The target is a polymerase beta nucleotidyltransferase domain-containing protein from Bacteroidota.

Target sequence: MSDKSEYGLLVEDLELIISILEKNDRIKEIVLFGSRAKGNYSDGSDIDLALKGDNLELRDLTNVKIDLDGLLIPNKIDLVIFNRITEKALIEHIQRVGIVLYKRV

Starting minibinder: SVDELYRAGMRIAEGLRSLIKELYSELEKSESGEARKIIRSAIDALESASRALKRVTRRLKEERDRLRRQ

Structure prediction before any mutation:
């Protein structure tokens, strides 16, 4: 029986998501944001992840999204590249409340 | 059995993932604005169906695991 994280997701699920994303060496950091980072989520809430790294391109998102679709995780996983965000409010939100789930050492 | 239903759910989910992958490839190749809209609509529908299937399949896995602990 898997334990839940403080973000309302099974630890097993988070570990699977991270394991897929970290296979792309260009992804240096994975930041949780949105309702789960703020603490006002439900079980069905999306999983909002900002990816940080050098030279991340939109094709990197497509590739990892396809790989994530192989997981038995029913939640919608929304990915954004932090350096490509143009909306100031979103940047400030992620910087203020974002939770670093993974940072490449 | 619950195990048989779980495995069927996993097979269907794999098939949906393969189809979605093919549709992303076709979207990349398409130059027609109308064709692209149709392909995007199909991807959206299949991704939604895949999530619904995963919810059911996840519940089947949990029930299977519960029965195995008895």
């Amino acid at each position: 029986m898997s334990d839940k994280s403080e973000y309302g997701l099974l630890v097993e699920d988070l570990e699977l998501i991270i394991s897929i994303l970290e296979k792309n060496d260009r992804i240096k950091e994975i930041v949780l944001f949105g309702s789960r980072a703020k603490g006002n989520y439900s079980d069905g809430s999306d999983i909002d992840l900002a990816l940080k790294g050098d030279n991340l391109e939109l094709r990197d998102l497509t590739n990892v999204k396809i790989d994530l679709d192989g997981l038995l995780i029913p939640n919608k996983i929304d990915l954004v590249i932090f350096n490509r965000i143009t909306e100031k409010a979103l940047i400030e939100h992620i910087q203020r409340v974002g939770i670093v789930l993974y940072k490449r050492v | 059995s619950v195990d048989e239903l779980y495995r069927a759910g996993m097979r269907i989910a794999e098939g949906l993932r393969s189809l979605i992958k093919e549709l992303y490839s076709e979207l990349e190749k398409s130059e027609s604005g109308e064709a692209r809209k149709i392909i995007r609509s199909a991807i959206d529908a299949l991704e939604s169906a895949s999530r619904a299937l995963k919810r059911v399949t996840r519940r089947l896995k949990e029930e299977r695991d519960r029965l195995r602990r008895q």

All structures and binding outcomes here come from computational prediction rather than measurement.

## Variant 1: R40K and E62Y

Making R40K and E62Y together in the binder's second helix gives a predicted gain over the starting design. Neither Arg40 nor Lys40 holds a steady contact with the target. Glu62 has none either, whereas Tyr62 grazes the target's Leu10. An aromatic ring suits a leucine neighbor, but the contact is faint and neither replacement is tested alone, so the cause is uncertain. This variant becomes the baseline.

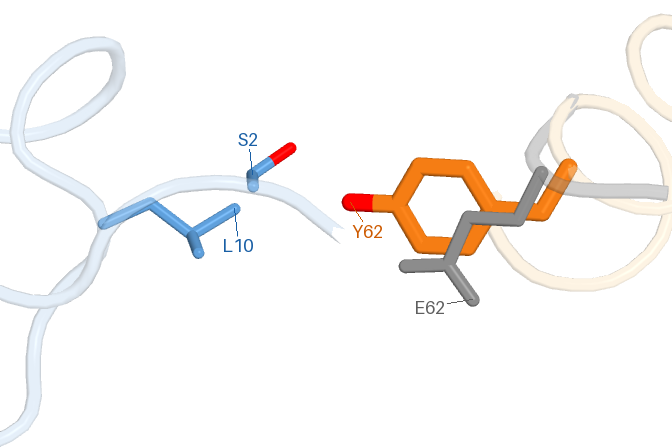
E62Y is shown with the target's Ser2 and Leu10, with the old side chain in gray, the new one in orange and target residues in blue. The close-ups each come from a single predicted structure, whose polar contacts are dashed; some don't hold up in repeat predictions, and the text doesn't count them.

## Variant 2: R17A

With R17A, in the first helix, the binder is predicted to bind more weakly. Arg17 forms a salt bridge with the target's Asp67, hydrogen-bonds to the backbone of Ile66 and lies against Asp69 and Gly70. Alanine only brushes the target's Asp69. This acidic stretch appears to call for a long, positively charged side chain, and the baseline keeps its arginine.

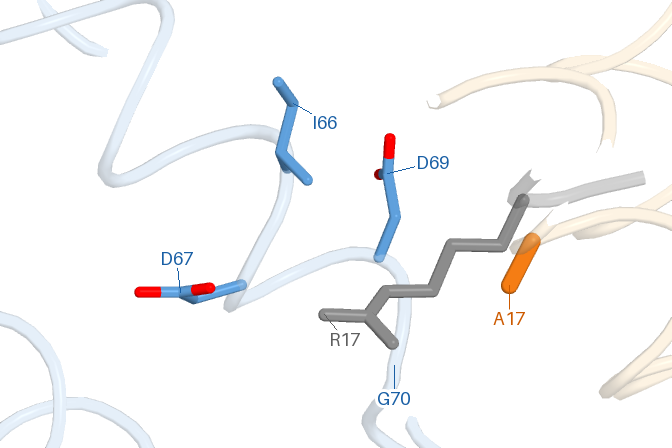
R17A is shown with the target's Ile66, Asp67, Asp69 and Gly70.

## Variant 3: M10D

M10D, earlier in the same helix, ranks worse than the baseline. Met10 rests against the target's Leu72, while Asp10 makes no lasting contact. A short, charged side chain is a poor partner for leucine, so lost hydrophobic packing is the likely cost. Met10 stays.

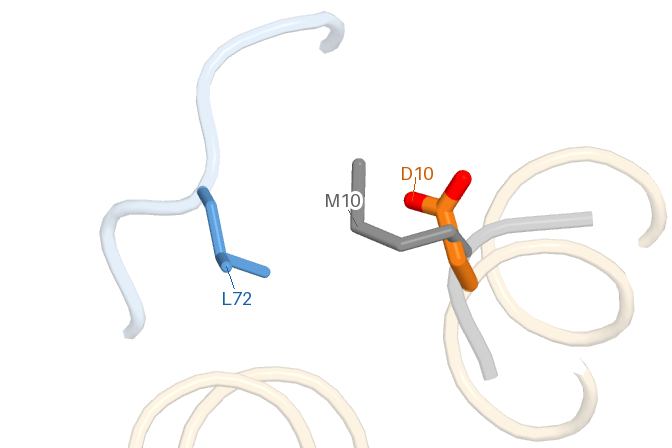
M10D is shown with the target's Leu72.

## Variant 4: R55E and R58K

Pairing R55E with R58K in the second helix brings a predicted loss. Glu55 touches the target's Pro74 as Arg55 does. Lys58 preserves the salt bridge to the target's Asp13 and the packing against Leu72 and Pro74, but lacks arginine's hydrogen bond to the Leu72 backbone.

Arginine's branched tip can reach several acceptors more readily than lysine's single amino group, which may explain the result. The charge reversal at binder position 55 could also contribute. Neither replacement is kept.

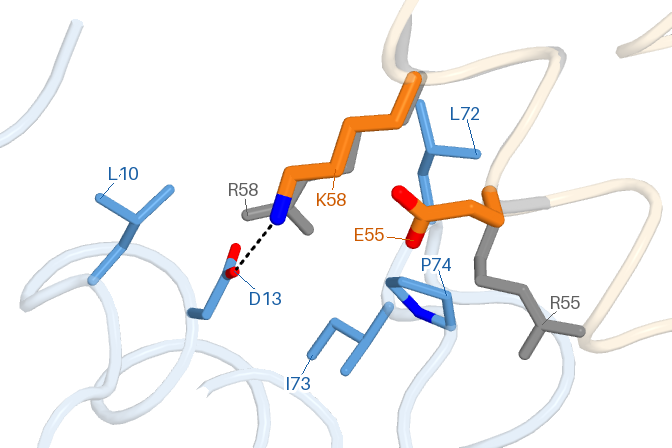
R58K and R55E are shown with the target's Leu10, Asp13, Leu72, Ile73 and Pro74.

## Variant 5: K54Y

K54Y, also in the second helix, ranks far worse. In the baseline, Lys54 hydrogen-bonds to the backbone of the target's Asp69 and Leu71, forms a salt bridge with Asp69 and packs against Leu72 and Pro74. With tyrosine, the prediction finds no reliable binding arrangement. A bulky, neutral ring probably cannot stand in for a flexible chain that delivers positive charge to backbone carbonyls. The baseline is unchanged.

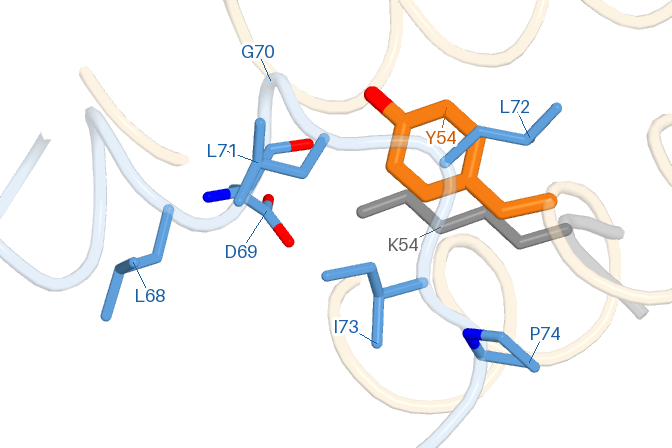
K54Y is shown with target residues Leu68 through Pro74, with the variant overlaid on the baseline's pose.

## Variant 6: K54N and R55A

The combination of K54N and R55A produces a large predicted loss. Again the binder cannot be placed with confidence, so no new contacts can be read. Asparagine can donate hydrogen bonds but lacks lysine's reach and charge, and alanine removes most of the side chain that meets the target's Pro74. Losing Lys54 is a plausible cause given the previous variant, though R55A may add to it. Both replacements are dropped.

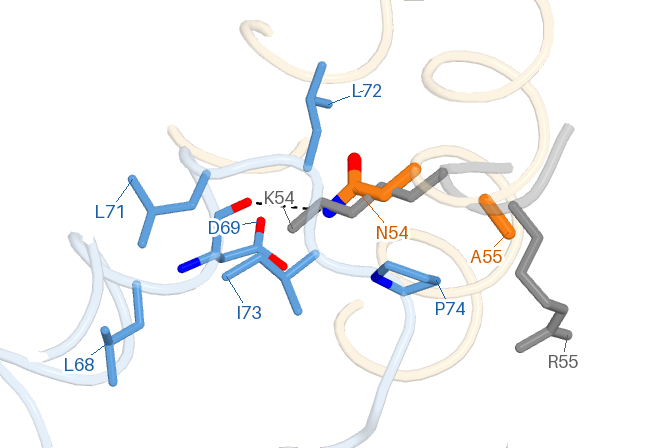
K54N and R55A are shown with the target's Leu68, Asp69, Leu71, Leu72, Ile73 and Pro74.

## Variant 7: R51T

The binder carrying R51T is predicted to bind more weakly. Arg51, in the second helix, lies along the target's Pro74 and Lys76, whereas threonine reaches only Pro74. Arginine seems to serve here as an extended packing surface, despite sharing the lysine's charge. It remains in the baseline.

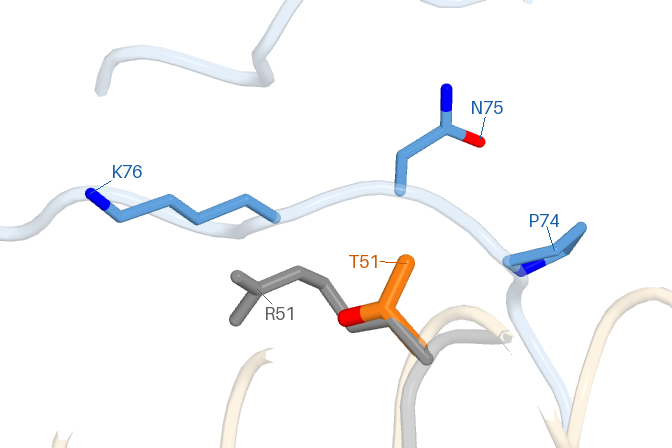
R51T is shown with the target's Pro74, Asn75 and Lys76.

## Variant 8: S50I and R51K

Together, S50I and R51K rank worse. Ser50 lightly touches the target's Asp69, and Ile50 has no steady partner. Lys51 meets the target's Pro74 but misses Lys76, suggesting that a long, positive side chain alone does not reproduce arginine's fit.

Contacts also shift elsewhere. The binder's Lys61 gains packing against the target's Leu72, but Arg17 loses its hydrogen bond to the target's Ile66 and its contact with Gly70. The binder's Lys21 also leaves Ile66. Either replacement could be responsible, and neither carries forward.

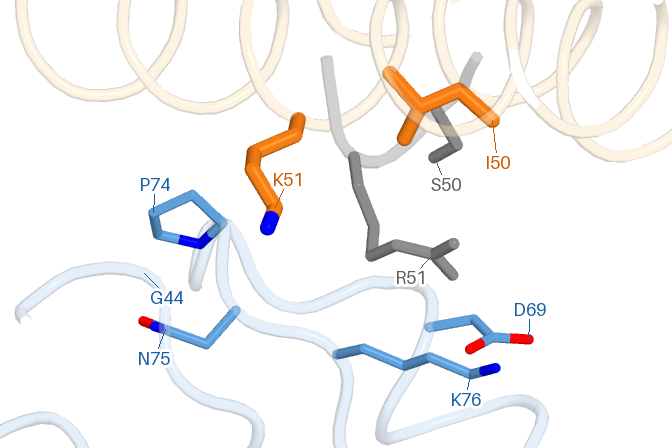
R51K and S50I are shown with the target's Gly44, Asp69, Pro74, Asn75 and Lys76.

## Variant 9: E47R

E47R, in the second helix, yields a large predicted gain. In the baseline, Glu47 makes only glancing contact with the target's Lys65, while Arg47 forms a salt bridge with the target's Asp69. In the starting design, the glutamate pairs with Lys65 but also sits near the like charge of Asp69. Reversing the charge thus probably turns an unfavorable neighbor into a partner. This variant is the new baseline.

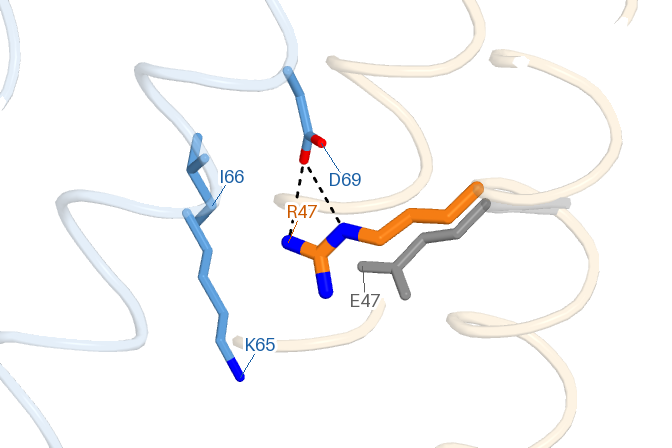
E47R is shown with the target's Lys65, Ile66 and Asp69.

## Variant 10: A13L and E34T

Adding A13L in the first helix and E34T in the second gives a binder predicted to bind more tightly. Ala13 has no steady contact, but the larger Leu13 just reaches the target's Leu72. Position 34 of the binder has no lasting partner before or after. Extra hydrophobic cover for Leu72 may help, although this pair cannot separate the two effects. Both replacements join the baseline.

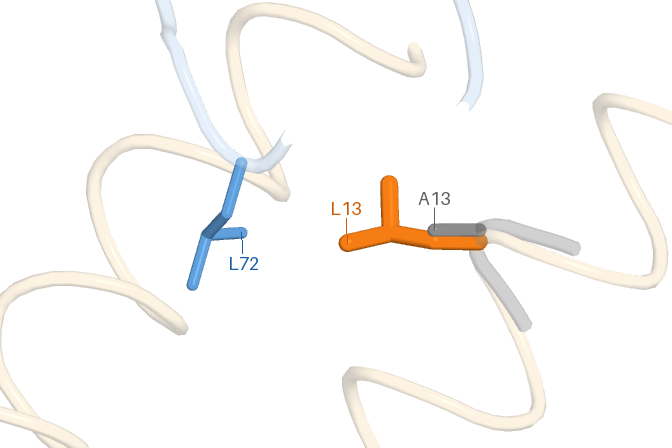
A13L is shown with the target's Leu72.

## Variant 11: D3E

D3E, near the start of the first helix, leaves the ranking essentially unchanged. Neither aspartate nor glutamate engages the target, and the charge is the same. The baseline retains Asp3.

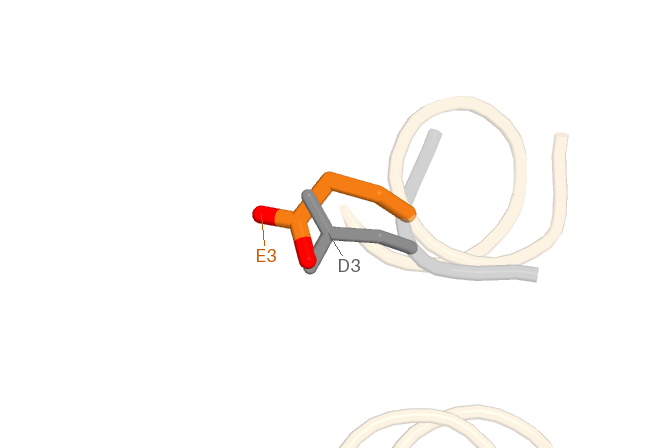
D3E is shown with no target residue close enough to draw.

## Variant 12: R58E and Y62S

Combining R58E with Y62S leads to a large predicted loss. The binder adopts a different pose, in which neither new residue holds a contact. Gone are Arg58's salt bridge to the target's Asp13, its hydrogen bond to the Leu72 backbone and its packing on Leu72 and Pro74. Tyr62's light touch on the target's Leu10 disappears too. Placing glutamate opposite an aspartate seems the likelier cause, but it is not tested alone. The baseline stands.

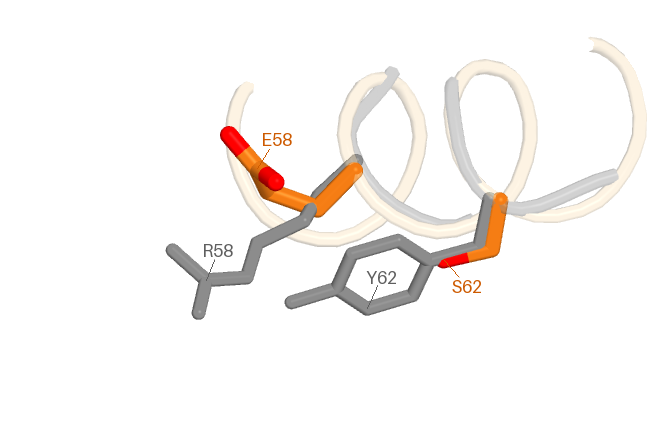
R58E and Y62S are shown with the old binder overlaid on the new pose and no target residue close enough to draw.

## Variant 13: R11S and L16M

With R11S and L16M in the first helix, predicted binding stays about level. Neither position makes steady contact with the target in either design, which is consistent with the lack of effect. The replacements are not adopted.

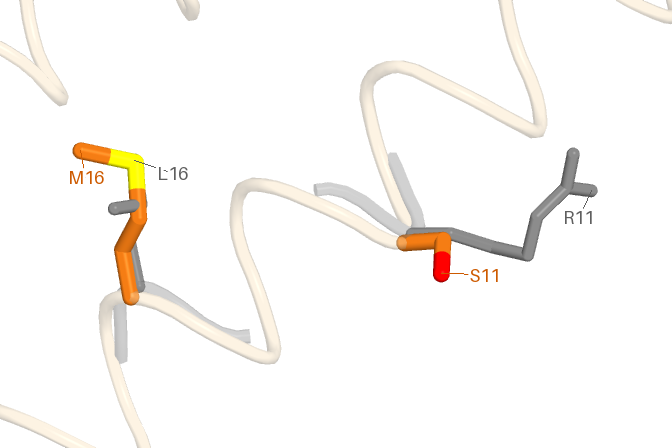
R11S and L16M are shown with no target residue near enough to draw.

## Variant 14: S18A and L19M

S18A and L19M together rank about the same as the baseline. They closely follow the binder's Arg17 in sequence, yet neither the old nor the new residues engage the target. Side chains turn about 100 degrees per residue along a helix, so neighbors can have very different roles. Ser18 and Leu19 remain.

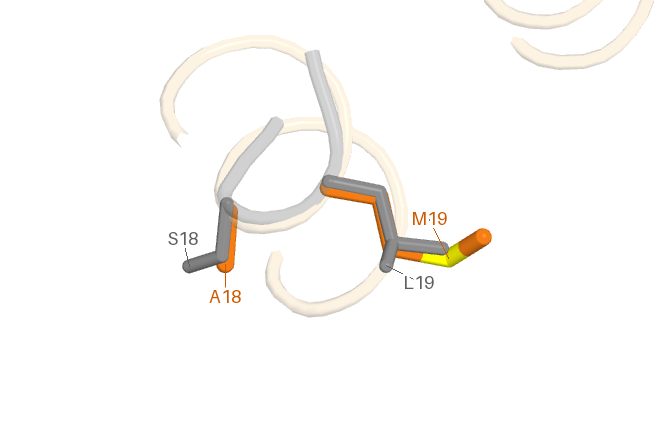
S18A and L19M are shown with no target residue within drawing range.

## Variant 15: I20Y and Y24S

The variant with I20Y and Y24S, both in the first helix, is predicted to bind much more weakly. In the baseline, Tyr24 packs against the target's Thr62 and Ile66, and Ile20 skims Asp69. The variant takes another pose, where Ser24 has no steady contact and Tyr20 meets the target's Leu72. Removing the ring at position 24, adding bulk at 20, or both may unsettle the original fit. Neither replacement is retained.

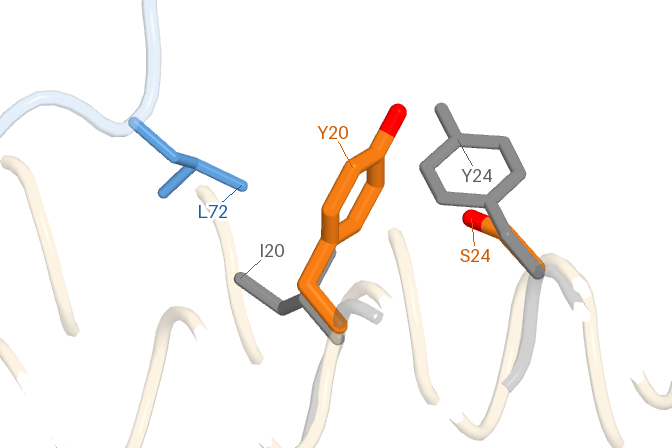
Y24S and I20Y are shown with the target's Leu72, with the old binder overlaid on the new pose.

## Variant 16: R51L

R51L ranks far worse than the baseline. The pose changes, and in place of arginine's packing against the target's Pro74 and Lys76, leucine only grazes Gly70. Hydrophobicity alone is apparently not enough. Threonine, lysine and leucine all miss the target's Lys76, which points to arginine's particular reach and shape, though it does not explain why leucine shifts the whole binder. Arg51 stays.

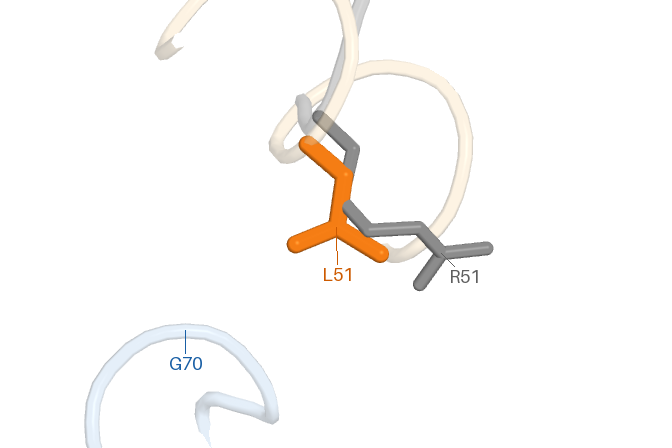
R51L is shown with the target's Gly70, with the old binder overlaid on the new pose.

## The final design

The best design overall is variant 10, carrying A13L, E34T, R40K, E47R and E62Y. It ranks far better than the starting design, and its interface is predicted with confidence.

Final sequence: SVDELYRAGMRILEGLRSLIKELYSELEKSESGTARKIIKSAIDALRSASRALKRVTRRLKYERDRLRRQ

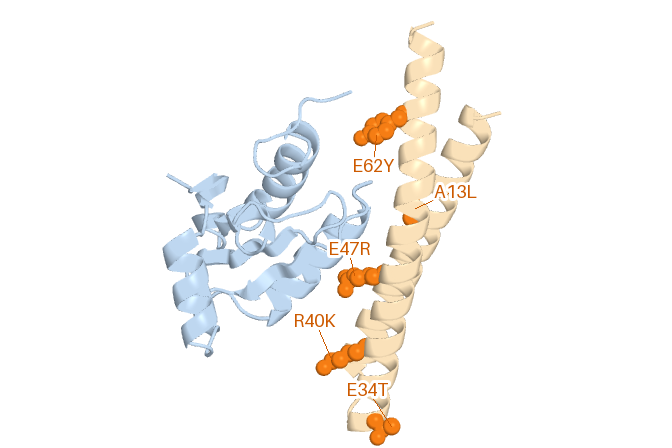
The whole final complex is shown with the target in pale blue, the binder in pale orange and side chains that differ from the start as orange spheres.

## What this target wants

The predictions favor positive side chains facing the target's acidic residues: binder Arg17 at Asp67, Arg47 at Asp69 and Arg58 at Asp13. They also favor long hydrogen-bond donors that reach the target's backbone, with Arg17 meeting Ile66, Lys54 meeting Asp69 and Leu71, and Arg58 meeting Leu72.

Packing completes the modelled interface. The binder's Met10 gives the target's Leu72 a hydrophobic partner, joined by Thr57 and Lys61. Binder Arg51 spans the target's Pro74 and Lys76, and Arg55 also rests on Pro74. On the target's helix, the binder's aromatic Tyr24 covers Thr62 and Ile66, with binder Lys21 alongside. Leu13 and Tyr62 at the binder's edges may help, though each arrives with another replacement.

The predictions argue against acidic residues at binder positions 10, 47 and probably 58, against shortening Arg17, and against replacing Arg51 or Lys54. Even lysine is a doubtful substitute for arginine at 51 and 58. The replacements tried at positions 3, 11, 16, 18 and 19, which make no steady target contact, leave predicted binding about the same.